# Designing a nanobody against a NIPSNAP family protein

Target, a NIPSNAP family protein from Actinomycetes: MLTELRTYRCAPGRREEWLTLFHEVVLPFMASRGMVVVASYIDETDPDVHVWLRRFDDEAHRAKVHEAVYQDPTWKNEIVPRTKGLVVRERIEVRRLVPTSGSPLR

Starting binder, a 116-residue nanobody: EVQLVESGGGLVQAGGSLRLFCAASGFTSNTLYTAWLRQAPGKRREWVALIASSGFITYADSVKDRFTISRDNAKNTVSLQMNSLKPEDTAIYFCARQDRSLNMLWGQGTQVTVSS

Modelled complex:
Amino acid sequence: MLTELRTYRCAPGRREEWLTLFHEVVLPFMASRGMVVVASYIDETDPDVHVWLRRFDDEAHRAKVHEAVYQDPTWKNEIVPRTKGLVVRERIEVRRLVPTSGSPLR
Amino acid sequence: EVQLVESGGGLVQAGGSLRLFCAASGFTSNTLYTAWLRQAPGKRREWVALIASSGFITYADSVKDRFTISRDNAKNTVSLQMNSLKPEDTAIYFCARQDRSLNMLWGQGTQVTVSS
């Protein structure tokens, strides 16, 4: 199991618009290509922060589904343009995680 | 409690058409998307078509331009019109739904057999 904890910072005032696009388009598209999103949260006090998790079986699986999503023409030509101005890409933080043996979420 | 029930499967000759239906029984609020997947003998289950609650639609390349997914909100059904069927479309077709809590709900599947 490999989990990515992804912290996104939205442009000021744009988090609700980003979350709508994320849940209504990005997440379903990722699912249709085998990429599993397992959680989505907002920061309780910082109005610009969206935190979400995706899970892979291992690094080989991650590489395969990453290609299936990000090299797809729908992603490149239809979805990515709609994200412009919503998320500050330079401030995306990714932490790669593995579960502890007793973790209730794997 | 919500259940998904697929119908419309059967035997058809190559070049023919079928229409599959996915009906939800019970309460169905908070749906993110409904999708069709299929599993052919000896193969892994694959995504076929998806319709999000927003109206966003996507298809697998292998069925693009031949299959059409649509939704009837009044009847709480999602359908898959399958045209120009080929023997390689033979599979068990499953309806699946994910809600806003990220829970997955699956139907039991319906068999589609395309003879040459």

The site centers on a helical stretch of the target that includes H23, E24, V25, L27, P28, F29, A31, S32 and R33. Nearby lie loop residue V37, strand residues V38 and A39, and helical T74. Numbering runs sequentially along each chain, not by an antibody scheme.

All structures and binding outcomes here are predicted, not measured. Each candidate makes one substitution in the binder and is compared with the current lead, initially the starting design.

## L50→G

Problem: What does L50→G in CDR2 do?

Solution: It is predicted to weaken binding. Leucine packs against target P28 and S32, whereas the glycine candidate has no reliable pose. Removing the side chain probably leaves a gap. L50 stays.

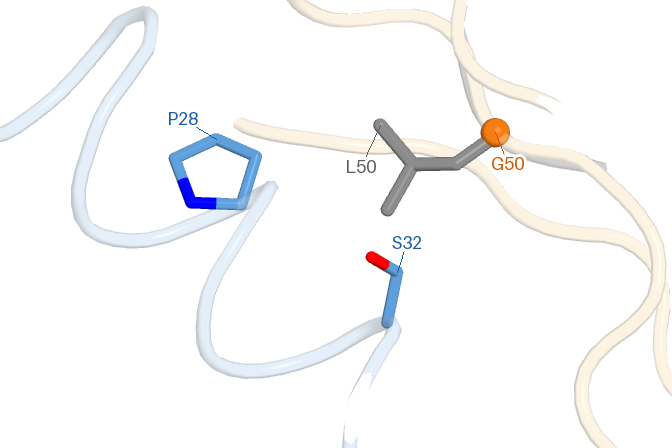
L50→G overlaid on the earlier pose near target P28 and S32, with the old side chain gray, the new orange and the target blue. These views use one predicted model apiece and draw its polar contacts as dashes; a bond that most other predictions lack is treated as absent in the text.

## T58→L

Problem: How does T58→L in CDR2 fare?

Solution: Predicted affinity decreases. Threonine hydrogen-bonds to target R33, which a leucine side chain cannot do. That loss may be why the candidate's placement is uncertain. T58 stays.

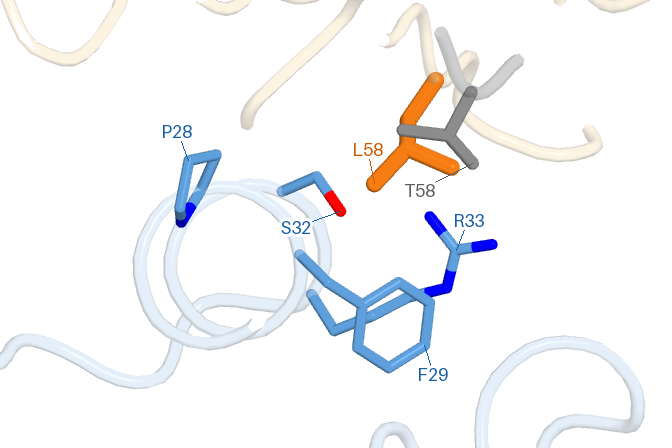
T58→L near target F29, S32 and R33.

## S54→R

Problem: What follows from S54→R in CDR2?

Solution: The modelled interaction gets much stronger. Serine touches target E24 and hydrogen-bonds to its backbone. Arginine also rests against E24 and forms a salt bridge with it, so pairing opposite charges likely supplies the gain. This becomes the current lead.

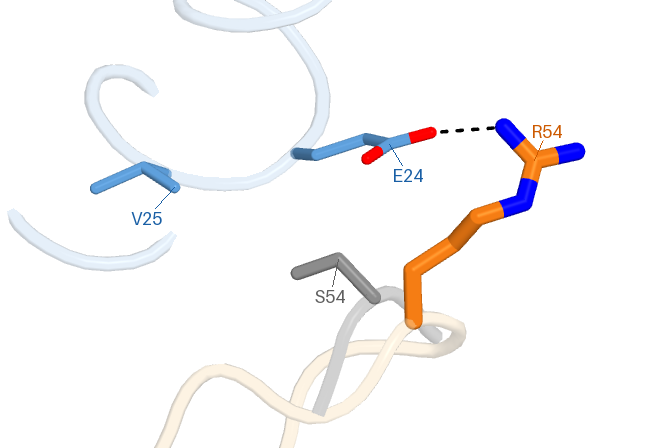
S54→R near target E24 and V25.

## F56→Y

Problem: How does F56→Y in CDR2 affect the complex?

Solution: Predicted binding is far weaker. Phenylalanine nestles against target V25, F29 and T74, but with tyrosine no dependable pose emerges. This largely nonpolar patch may have neither room nor a partner for the hydroxyl. F56 stays.

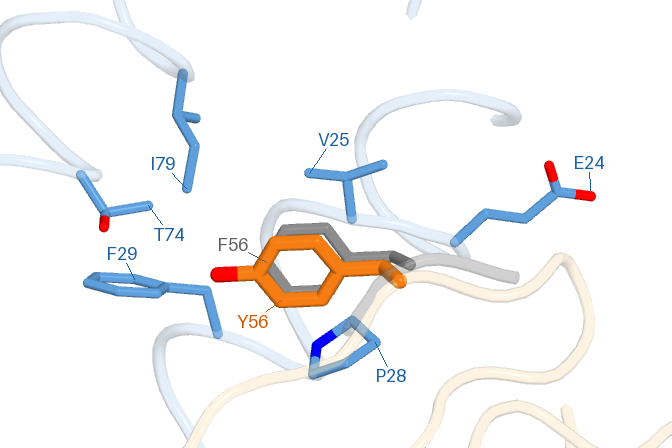
F56→Y near target V25, F29 and T74.

## F56→Q

Problem: What about F56→Q?

Solution: It is computed to be highly unfavorable. The ring that covers target V25, F29 and T74 is gone, and the binder cannot be placed with confidence. A flexible, polar amide is probably a poor match for that surface. The current lead stands.

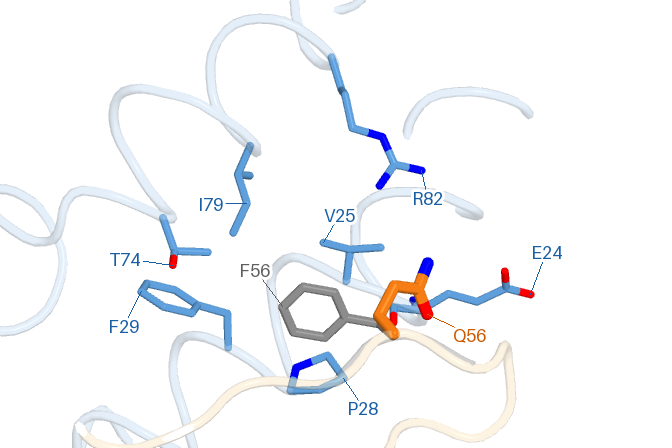
F56→Q overlaid on the earlier pose near target V25, F29 and T74.

## L32→I

Problem: What does L32→I in CDR1 change?

Solution: The modelled interaction gets weaker. Leucine sits against target H23 and L27, while isoleucine only grazes these and P28. The two are isomers, so shape seems to matter: branching nearer the backbone may spoil the fit. L32 stays.

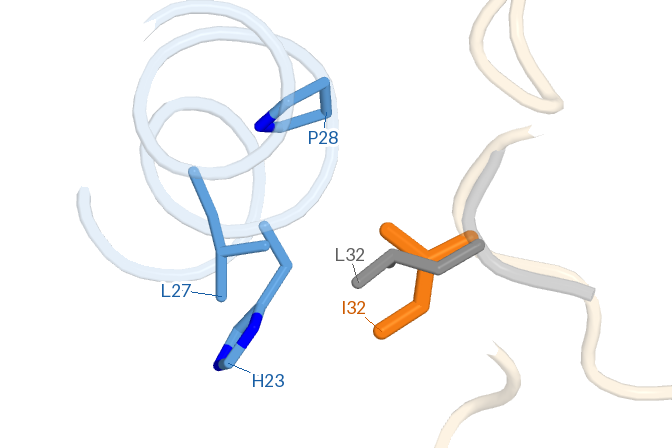
L32→I near target H23, L27 and P28.

## L50→H

Problem: How does L50→H compare?

Solution: Predicted affinity decreases sharply. Histidine keeps leucine's contact with target P28, loses S32 and hydrogen-bonds to the backbone of target E24.

The pose also shifts. Binder Y33 trades target A31 for H23, and binder A52 trades target P28 for E24. Framework W47 gains target P28 but loses its hydrogen bond to the A31 backbone. The polar ring appears to unsettle its neighbors, and L50 is retained.

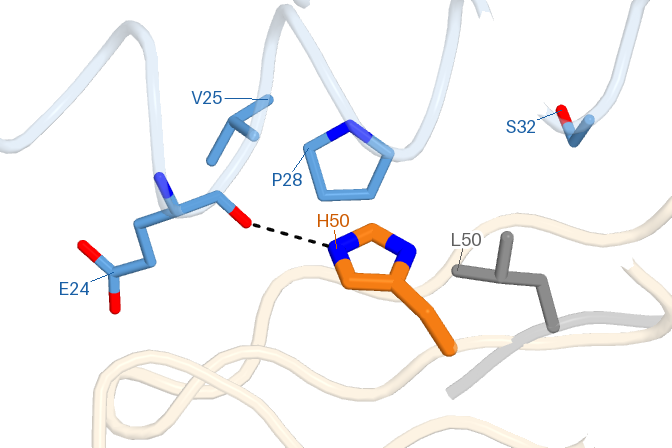
L50→H near target E24, P28 and S32.

## L50→V

Problem: And L50→V?

Solution: It is predicted to weaken binding. Valine still meets target P28 and S32. Binder Y33 even gains contact with target L27, and binder Q98 hydrogen-bonds to the backbone of target V37. These contacts do not explain the decline, though valine may fill the space less fully. L50 stays.

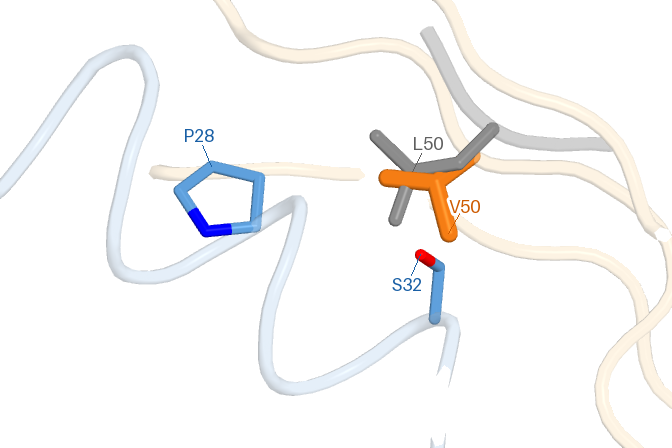
L50→V near target P28 and S32.

## Y33→M

Problem: What is the effect of Y33→M in CDR1?

Solution: The modelled interaction gets much weaker. Tyrosine lies against target P28 and A31, and methionine yields no trustworthy pose. A flexible chain probably cannot replace a flat ring against proline. The substitution is dropped.

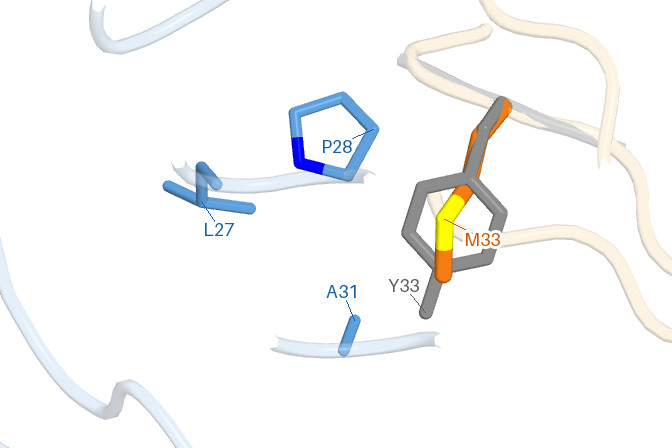
Y33→M near target L27, P28 and A31.

## Y33→R

Problem: How does Y33→R fare?

Solution: Predicted binding is far weaker. The ring over target P28 and A31 is again lost, and the binding position becomes uncertain. These nonpolar residues offer nothing to balance a positive charge, which may add to the cost. The current lead stands.

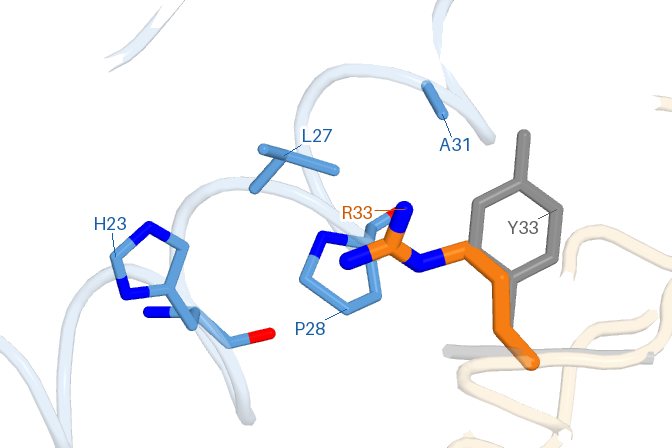
Y33→R overlaid on the earlier pose near target L27, P28 and A31.

## Q98→M

Problem: What does Q98→M in CDR3 do?

Solution: Predicted affinity increases. Glutamine only brushes target L27, and methionine makes no persistent contact with the target, so the contacts leave the gain unexplained. An effect on the loop's own shape is possible. The current lead now carries R54 and M98.

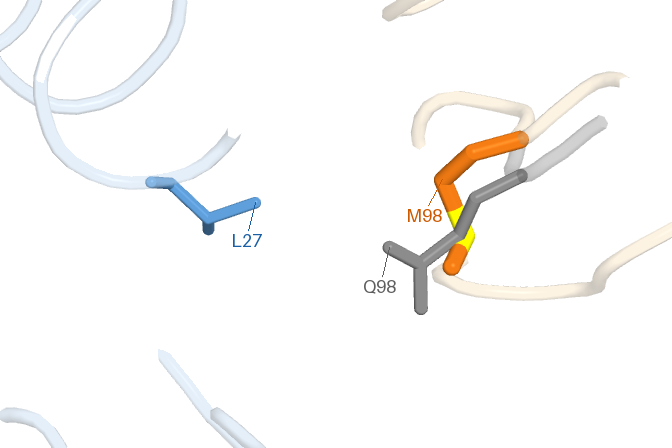
Q98→M near target L27.

## L102→A

Problem: What happens with L102→A in CDR3?

Solution: It is computed to be unfavorable. Leucine leans on target strand residues V38 and A39, while alanine holds no steady contact. Its methyl group is probably too short to reach this hydrophobic surface. L102 stays.

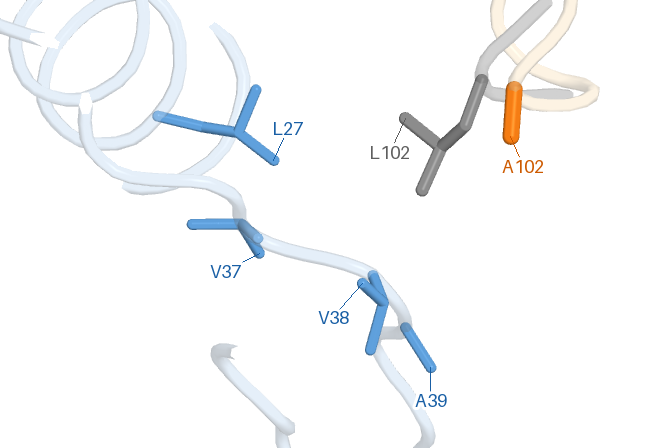
L102→A near target V37, V38 and A39.

## F56→R

Problem: How does F56→R affect binding?

Solution: Predicted affinity decreases greatly. The binder adopts a different pose, with arginine against target R33 and G34 instead of V25, F29 and T74. The charged side chain seems unable to take over phenylalanine's anchoring role. F56 stays.

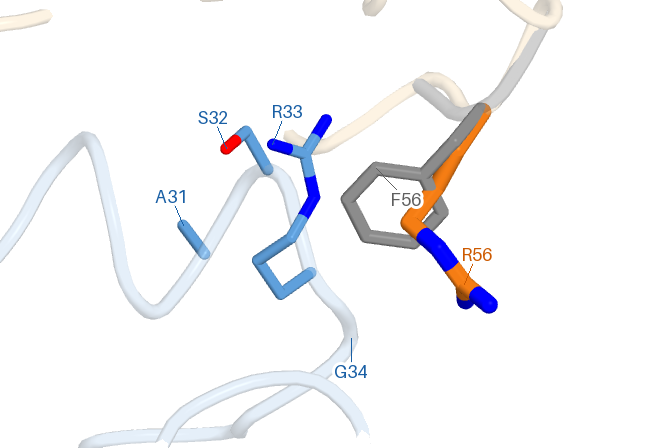
F56→R near target R33 and G34, with the old binder overlaid on the new pose.

## F56→D

Problem: What comes of F56→D?

Solution: It is predicted to weaken binding greatly. Phenylalanine's packing on target V25, F29 and T74 gives way to an unresolved pose. Aspartate is short and costly to strip of water, which likely suits this patch badly. The current lead stands.

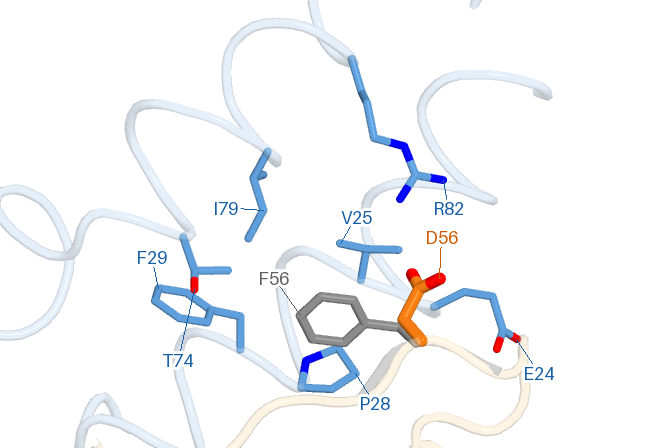
F56→D overlaid on the earlier pose near target V25, F29 and T74.

## Y59→I

Problem: What does Y59→I in CDR2 change?

Solution: Predicted binding is weaker. Y59 hydrogen-bonds to target R33 through its own backbone, whereas isoleucine makes only glancing contact with R33. The side chain may therefore matter indirectly, by positioning the main chain. Y59 stays.

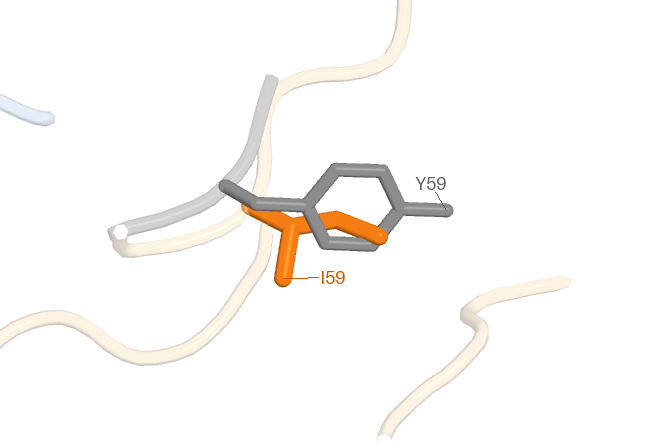
Y59→I, with no target residue close enough to be drawn.

## Y33→F

Problem: How does Y33→F compare?

Solution: It is predicted to strengthen binding. In the current lead, tyrosine touches target L27, P28 and A31, and phenylalanine keeps the latter two. No new contact explains the gain, but shedding the hydroxyl while keeping the ring may suit this nonpolar surface. F33 joins R54 and M98 in the current lead.

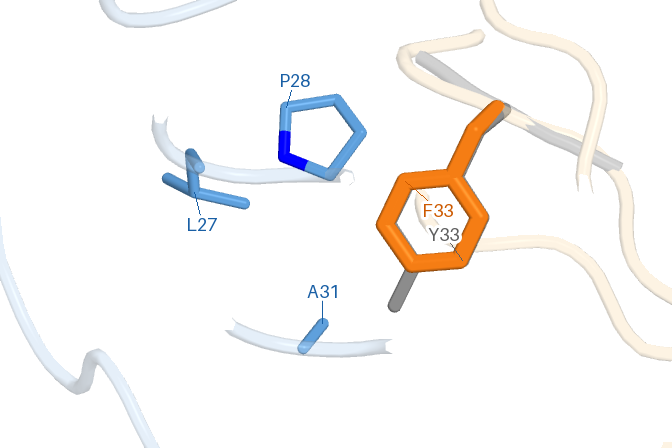
Y33→F near target L27, P28 and A31.

## F33→M

Problem: What is the effect of F33→M?

Solution: It is computed to be strongly unfavorable. Without the ring on target P28 and A31, no convincing pose is found. This echoes Y33→M and suggests that hydrophobicity alone is not enough here. F33 stays.

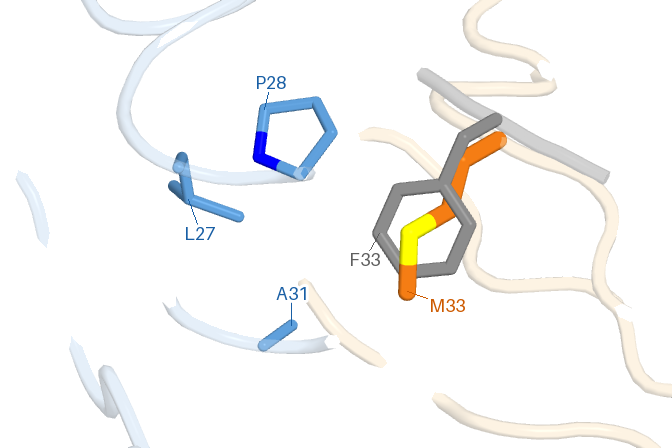
F33→M near target L27, P28 and A31.

## L32→H

Problem: What does L32→H do?

Solution: The modelled interaction gets far weaker. Histidine retains leucine's packing on target H23 and L27 and adds hydrogen bonds to H23, including its backbone. The contacts alone do not account for this result, though burying a polar ring may cost more than those bonds repay. L32 stays.

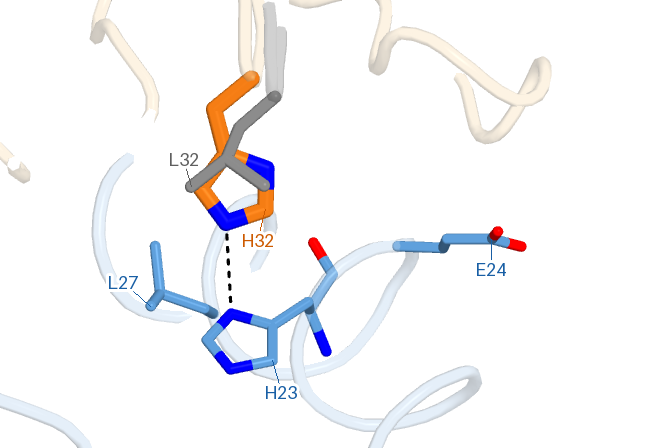
L32→H near target H23, E24 and L27.

## The best design

Sequence of the best design: EVQLVESGGGLVQAGGSLRLFCAASGFTSNTLFTAWLRQAPGKRREWVALIASRGFITYADSVKDRFTISRDNAKNTVSLQMNSLKPEDTAIYFCARMDRSLNMLWGQGTQVTVSS

It carries Y33→F, S54→R and Q98→M. Its interface is confidently modelled, and its predicted binding is far stronger than that of the starting design.

In this model, binder R54 packs against target E24 and hydrogen-bonds to it through its own backbone, while the salt bridge to E24 comes from binder R100. The charge pairing seen when R54 is introduced may therefore not be its whole contribution.

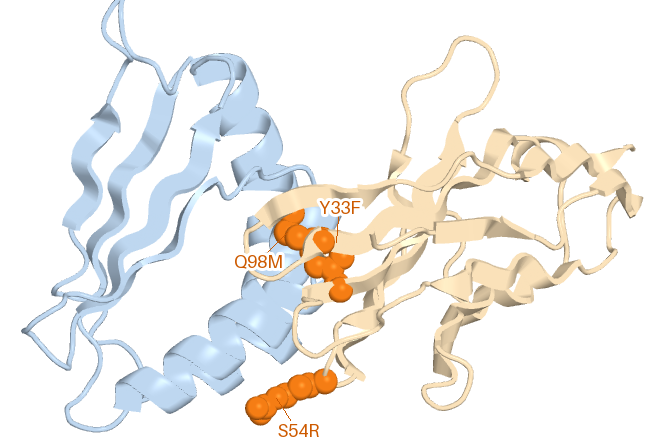
The final complex, with the target pale blue, the binder pale orange and the substituted side chains as orange spheres.

## What this target wants from a binder

The predictions favor well-fitted nonpolar side chains along the target helix. Binder position 56 does best with phenylalanine against target V25, F29 and T74. Position 33 needs an aromatic ring over target P28 and A31, preferably phenylalanine. Leucine is favored at binder 32 against target H23 and L27, at 50 against target P28, and at 102 against target V37 to A39.

Around this core, the predictions favor arginine at binder 54 beside target E24, and T58 and Y59 for hydrogen bonds to target R33. Methionine is preferred at binder 98, for unclear reasons. Binder W47, which hydrogen-bonds to the backbone of target A31, and binder R100 also take part but are never varied. Nor is binder R44, which sits near the like charge of target K64.

The predictions argue against polar or charged groups at binder 56, even a single hydroxyl, and against flexible chains at 33, histidine at 32 or 50, and smaller residues at 50 or 102. Here, an added hydrogen bond does not guarantee stronger predicted binding.